Side-chain changes in a minibinder against a DUF4248 protein

The target is a DUF4248 domain-containing protein from Bacteroidaceae.

Target sequence: MKELIEEKKFEMRAYDKVELALLYCPGRSAESALKTLMRWIKQCQPLMQALGGIGYNVRRHRFLRQEVEQIVRHLGEP

Starting binder sequence: MDALERAASAARRGEISPEELLELVRRYFRRAGITSARAVRRVLRRLERRYRRLIEKGRPAQRYRYKRYRRIMRHAIEEVARELE

Predicted complex (target, then binder):
């Protein structure tokens, strides 16, 4: 009767920005989740510097794997 | 306490319904021998102190996660307390 609760494993890979934002902020609208994630990134100067050093493009709608690695290092896993 | 945190995690991700969460919380308190609303609310206060510490120490993702756990557990545990009044 009682179902086993299983935690999903976070994969270190490239993500659409909205996709990653919804992992960090589940149950929110895409717009709200993305605003929250981008605020955390902008407020973290070491992360902004790391992203700049690997060529982060703010206009791209995806985070590349290396960028996801930096985000997780500084903000924690979703 | 571990069982409650696993339930909060599943509820945050939408993996269990509000009714399923409530049943898990009822079962937790029954198995612990906690059968009065006052005692249930005392457990809630301890849990909220623990979440406050984790929020204060956490990176942004952990702070967000524990704030959500706190909200989820407060609602469910208060409902169980009301059932016992």
């Amino acid at each position: 009767m009682k179902e086993l609760i299983e935690e999903k494993k976070f994969e270190m890979r490239a993500y659409d920005k909205v996709e990653l934002a919804l992992l960090y902020c589940p149950g929110r609208s895409a717009e709200s989740a993305l605003k929250t994630l981008m605020r955390w990134i902008k407020q973290c100067q070491p992360l902004m510097q790391a992203l700049g050093g690997i060529g982060y493009n703010v206009r791209r709608h995806r985070f590349l794997r290396q960028e996801v690695e930096q985000i997780v290092r500084h903000l924690g896993e979703p | 306490m571990d069982a409650l945190e696993r339930a909060a995690s599943a509820a945050r991700r939408g993996e269990i319904s509000p009714e399923e969460l409530l049943e898990l919380v009822r079962r937790y308190f029954r198995r612990a021998g906690i059968t009065s609303a006052r005692a249930v609310r005392r457990v809630l206060r301890r849990l909220e102190r623990r979440y406050r510490r984790l929020i204060e120490k956490g990176r942004p993702a952990q702070r967000y996660r524990y704030k959500r756990y706190r909200r989820i557990m407060r609602h469910a545990i208060e409902e169980v307390a009301r059932e016992l009044e």

Every structure and every change in binding described here is computed rather than measured.

The first candidate makes the binder substitutions P60F and A61V, which in the model leave it far worse at binding. At the start of the binder's fourth helix, P60 rests against target W40 and L75, while A61 lies against target Y24 and G76 and shares a backbone hydrogen bond with L75. The variant cannot be placed reliably. Crowding is plausible, though neither substitution is isolated.

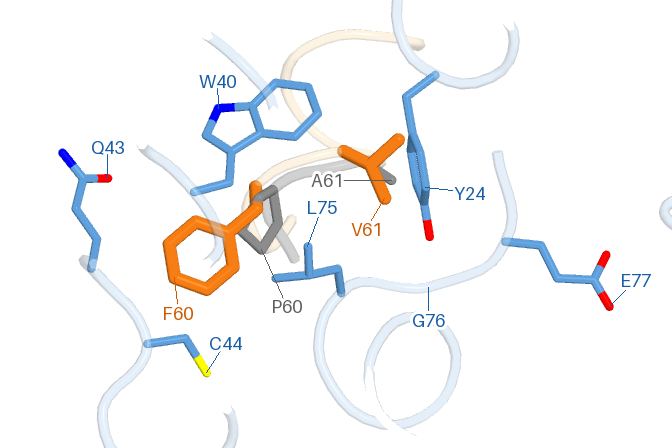
P60F and A61V near target Y24, W40 and L75, with old side chains gray, new ones orange and target residues blue. In every panel, a dashed line is a polar contact in that particular model; the text follows the consensus of the predictions, so the two can differ.

P60I alone shifts predicted binding favorably. Isoleucine meets the same target W40 and L75 as proline, so its branched hydrocarbon may simply fit that nonpolar surface better. This candidate becomes the working design.

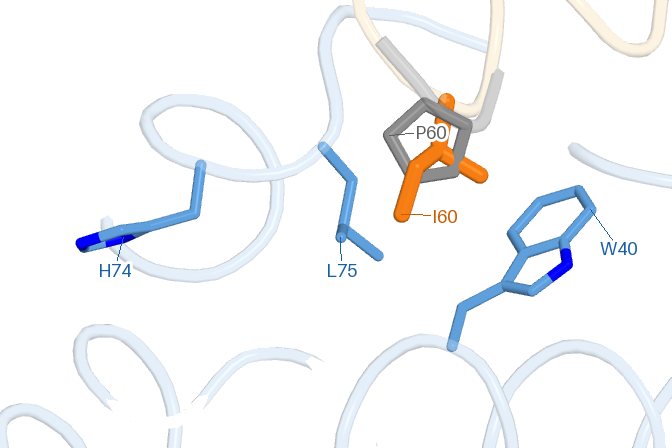
P60I beside target W40, H74 and L75.

R6V, S9R and A61L together are predicted to be very harmful to binding. Binder R6 and S9 only graze target I5 and E7, respectively, whereas A61 sits close against the target backbone. No dependable complex emerges, and leucine's bulk at 61 is the likeliest cause.

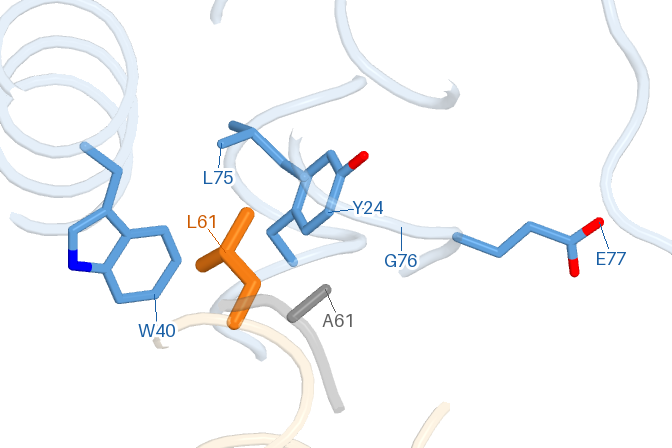
A61L among target Y24, W40, L75 and G76.

For R6V with I60P, the computed outcome is negative. Binder V6 makes fuller contact with target I5 than arginine does, and P60 still meets target W40 and L75. Undoing the earlier isoleucine gain probably accounts for the decline.

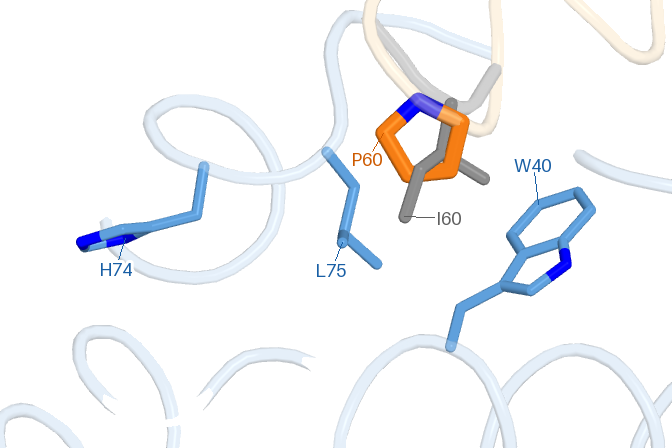
I60P beside target W40, H74 and L75.

In the model, A10K, R59V and R65M leave the binder far worse at binding. Binder A10 touches target I5, R59 hydrogen-bonds to the backbone of target R73, and R65 to that of target E77 and P78. Valine and methionine side chains cannot donate such bonds, which may be why the variant finds no reliable placement.

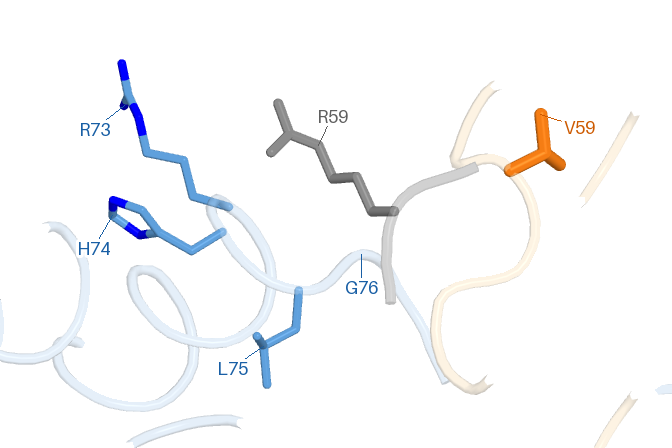
R59V, laid onto the earlier design's pose, near target R73, L75 and G76.

Placed in the working design, D2E, P18L and I60P shift predicted binding unfavorably. Binder positions 2 and 18 make no lasting target contact before or after. Proline again keeps target W40 and L75 as partners, and the repeated decline suggests that it fits them less well.

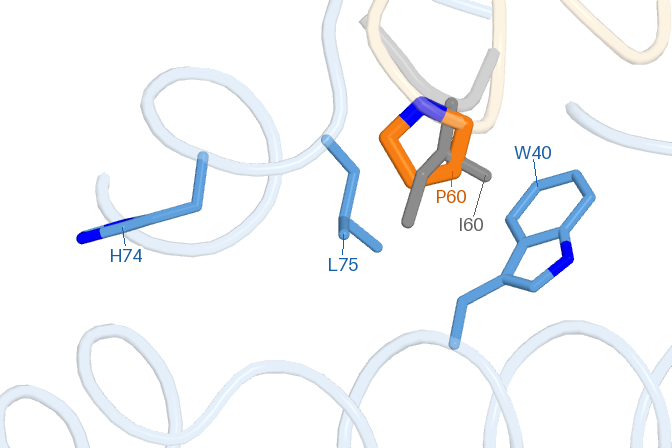
I60P with target W40, H74 and L75.

R6A with A32R is predicted to harm binding. Binder position 6 loses its faint touch on target I5, and position 32 has no steady partner in either form. These small contact changes do not explain the result.

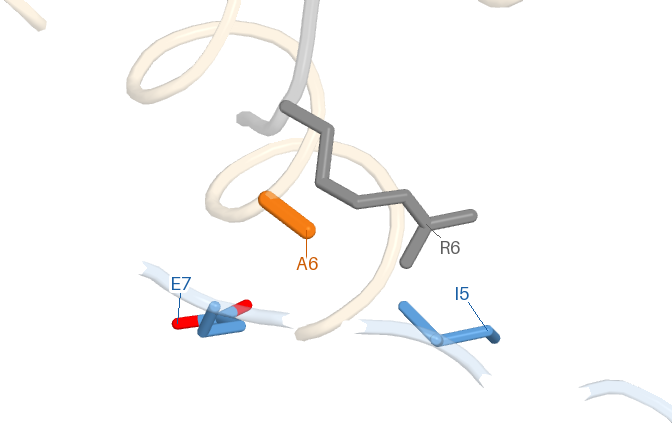
R6A near target I5 and E7.

For A10L with Q62E, the computed outcome is positive. Binder L10 lies against target E7, where alanine meets I5, and E62 reaches target G76, where glutamine has no steady partner. Binder A61 also trades side contact with target G76 for L75. Either substitution could be improving the fit, and both join P60I in the working design.

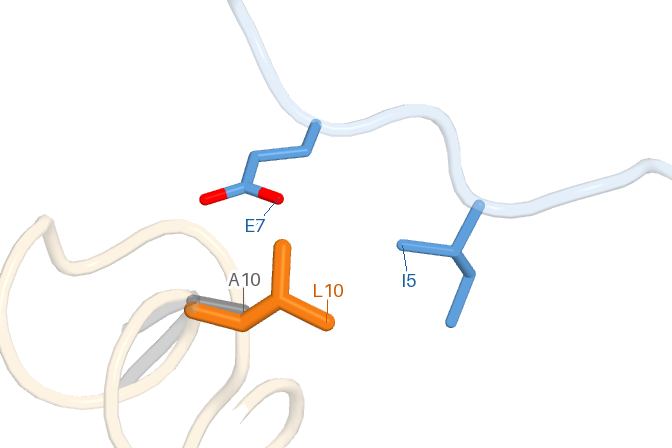
A10L near target I5 and E7, with the old binder laid onto the new pose.

M1E, E62Q and R68E appear in the model to make binding much worse. Binder position 1 remains without a steady partner, Q62 gives up target G76 and only brushes L75, and E68 loses arginine's hydrogen bond to the backbone of target P26. Glutamate cannot donate to a backbone carbonyl, so that loss may compound the reversal at 62.

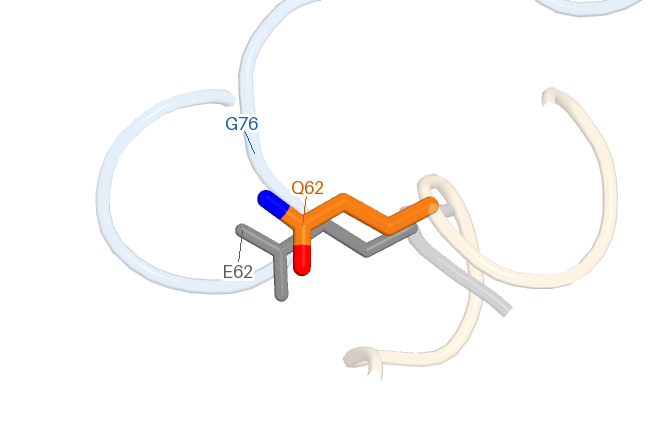
E62Q beside target G76.

S9L alone shifts predicted binding sharply for the worse. Serine lightly touches target E7, whereas leucine holds no steady contact, and binder R12 loses its hydrogen bond to the backbone of target Y24. A nonpolar group may be poorly suited beside the target's glutamate, unsettling the binder's first helix.

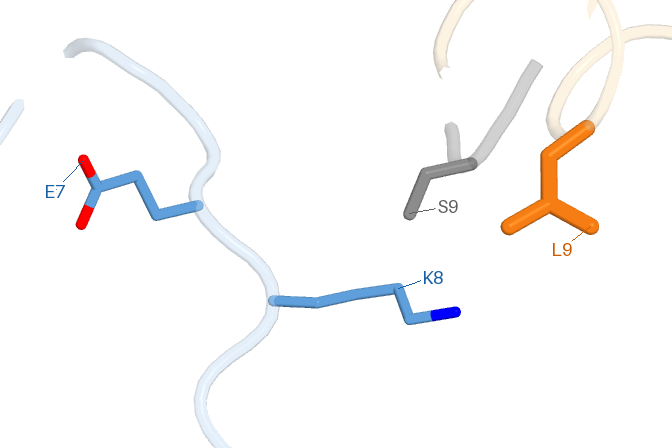
S9L near target E7 and K8.

A61W is predicted to be very harmful to binding. Binder A61 nestles against target Y24 and L75, with its backbone bonded to that of L75, and with tryptophan no credible complex forms. This isolates position 61 and suggests that the close approach of the two backbones leaves no room for a large ring.

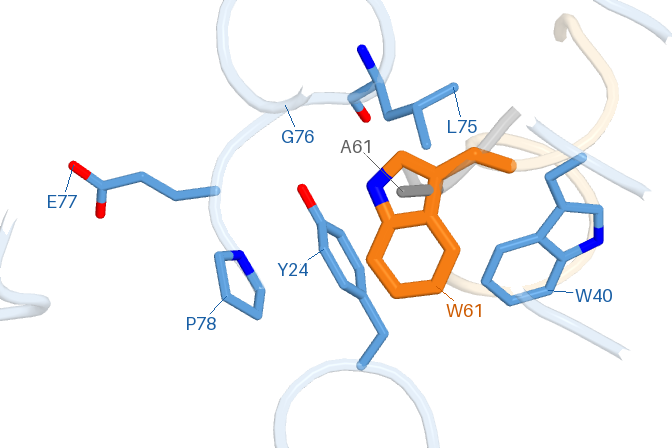
A61W among target Y24, W40, L75 and G76.

For R6V, R13Y and R65N, the computed outcome is strongly negative. Binder R6 is marginal, but R13 forms a salt bridge with target E7 and bonds to the backbone of K8, while binder R65 bonds to the backbone of target E77 and P78. The variant's position is uncertain, perhaps because tyrosine lacks arginine's charge and asparagine lacks both its charge and its reach.

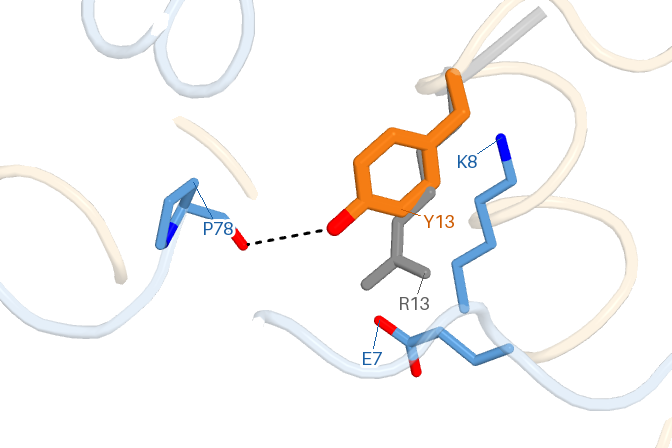
R13Y near target E7, K8 and P78.

In the model, R6D, A61L and Y64N leave the binder far worse at binding. Binder Y64 lays its ring against target C25 and W40 and hydrogen-bonds to R28. No reliable arrangement survives. Losing that ring, crowding position 61 and placing an acid near target E7 could each contribute.

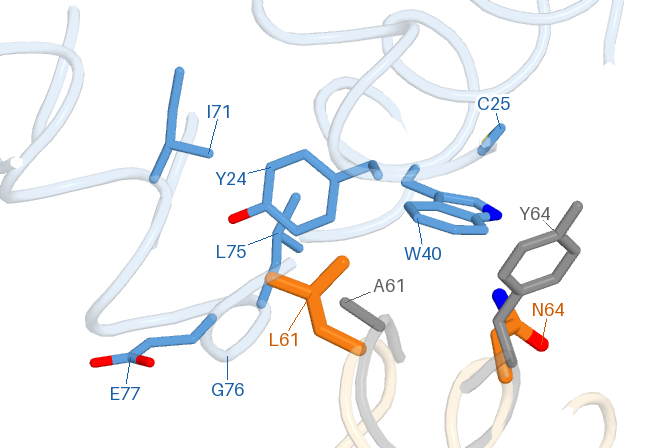
A61L and Y64N, laid onto the earlier design's pose, near target Y24, C25, W40 and L75.

R6G, E15D and A61V shift predicted binding very unfavorably. Binder R6 skims target I5 and E7, and E15 rests against target K8, but the variant cannot be positioned with any certainty. Glycine may loosen the first helix, although enlargement of A61 is the feature shared with several earlier losses.

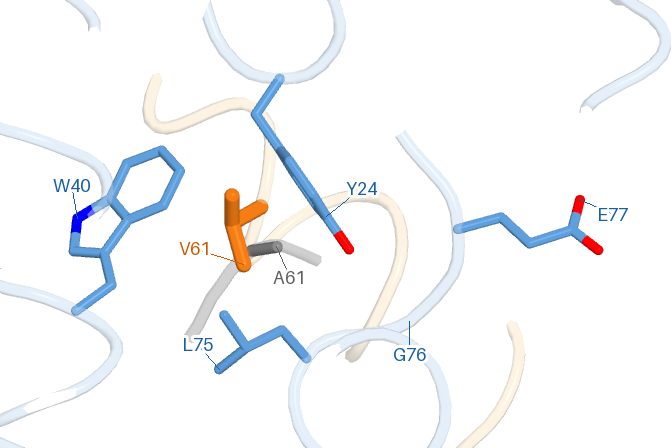
A61V among target Y24, W40, L75 and G76.

A61W with Y64W is predicted to do great harm to binding. The snug contacts of binder A61 and Y64 give way to an ill-defined complex. Since A61W does this alone, the candidate says little about tryptophan at 64.

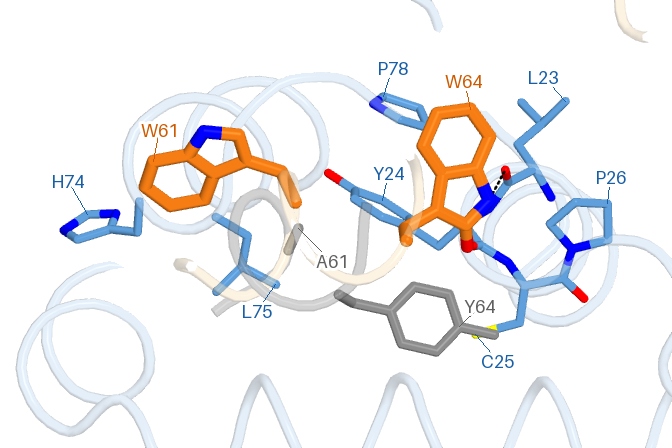
A61W and Y64W near target Y24, C25, P26 and L75.

For S9R, E15L and R27E, the computed outcome is positive. Binder R9 turns serine's glancing contact with target E7 into a salt bridge, and L15 lies against target I5 instead of glutamate's partner, K8. Binder position 27 has no steady contact either way. Charge pairing and nonpolar contact are both plausible gains, and the earlier loss involving S9R now looks more attributable to its companions. All three substitutions enter the working design.

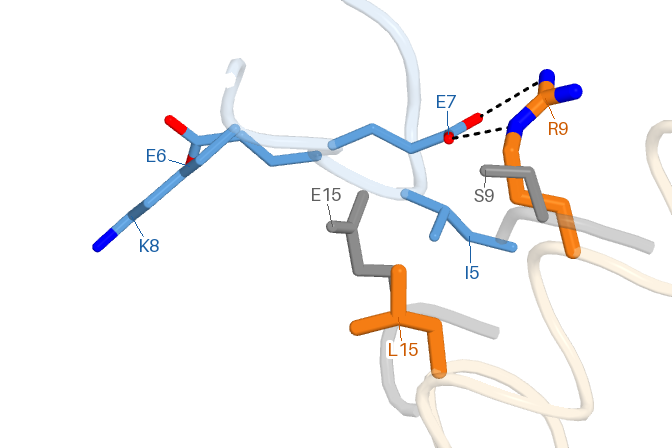
E15L and S9R near target I5, E7 and K8.

D2E, R59T and I60P appear in the model to leave binding far worse. Binder position 2 stays uninvolved. Binder T59 bonds to the backbone of target L75, replacing arginine's bonds to V72 and R73, and P60 keeps target W40 but loses L75. Binder A61 shifts toward target W40, losing its contact and backbone bond with L75, and binder R65 loses its bond to target P78. The changes at 59 and 60 seem together to unseat the fourth helix.

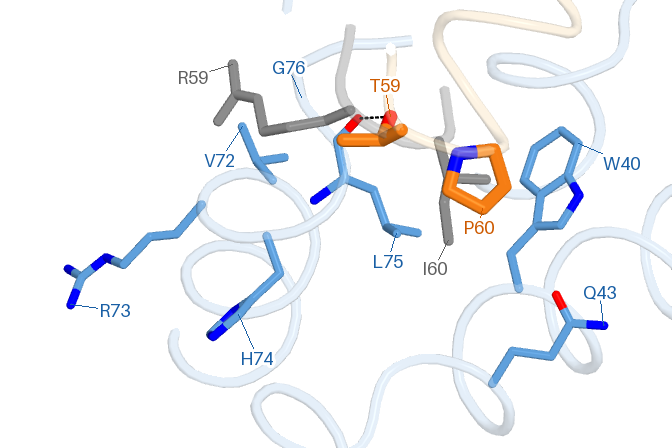
R59T and I60P near target W40, V72, R73 and L75.

The best design overall carries S9R, A10L, E15L, R27E, P60I and Q62E. It is predicted to bind far better than the starting design, with a confidently modelled interface.

Final binder sequence: MDALERAARLARRGLISPEELLELVREYFRRAGITSARAVRRVLRRLERRYRRLIEKGRIAERYRYKRYRRIMRHAIEEVARELE

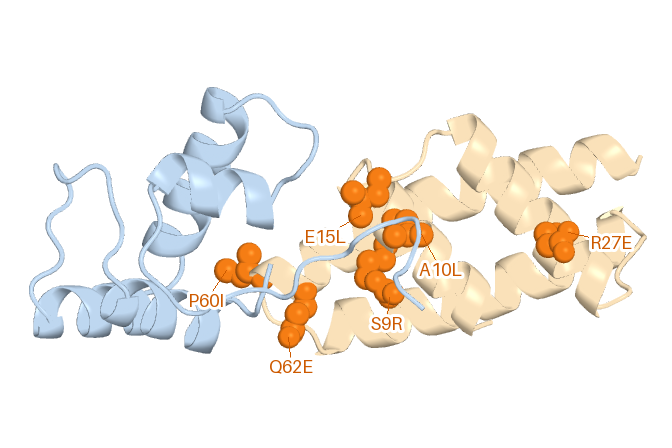
The whole final complex, with the target pale blue, the binder pale orange and side chains that differ from the start as orange spheres.

The predictions favor a binder whose fourth helix fits closely against target Y24, W40 and L75. That means isoleucine rather than proline at binder position 60 and a small alanine at 61, with Y64 retained against target C25 and W40. Around this core, binder arginines 12, 13, 59, 65 and 68 supply long hydrogen-bond donors to the target backbone, although none is replaced in isolation.

Near the target's N-terminus, the predictions favor positive charge facing target E7, supplied by binder R6 and R9, and leucines at binder positions 10 and 15 against target I5. Support for R9, both leucines and binder E62 comes only from combined substitutions. The changes to avoid are larger side chains at binder position 61, leucine at 9, proline at 60, and replacement of the backbone-binding arginines with neutral or acidic residues.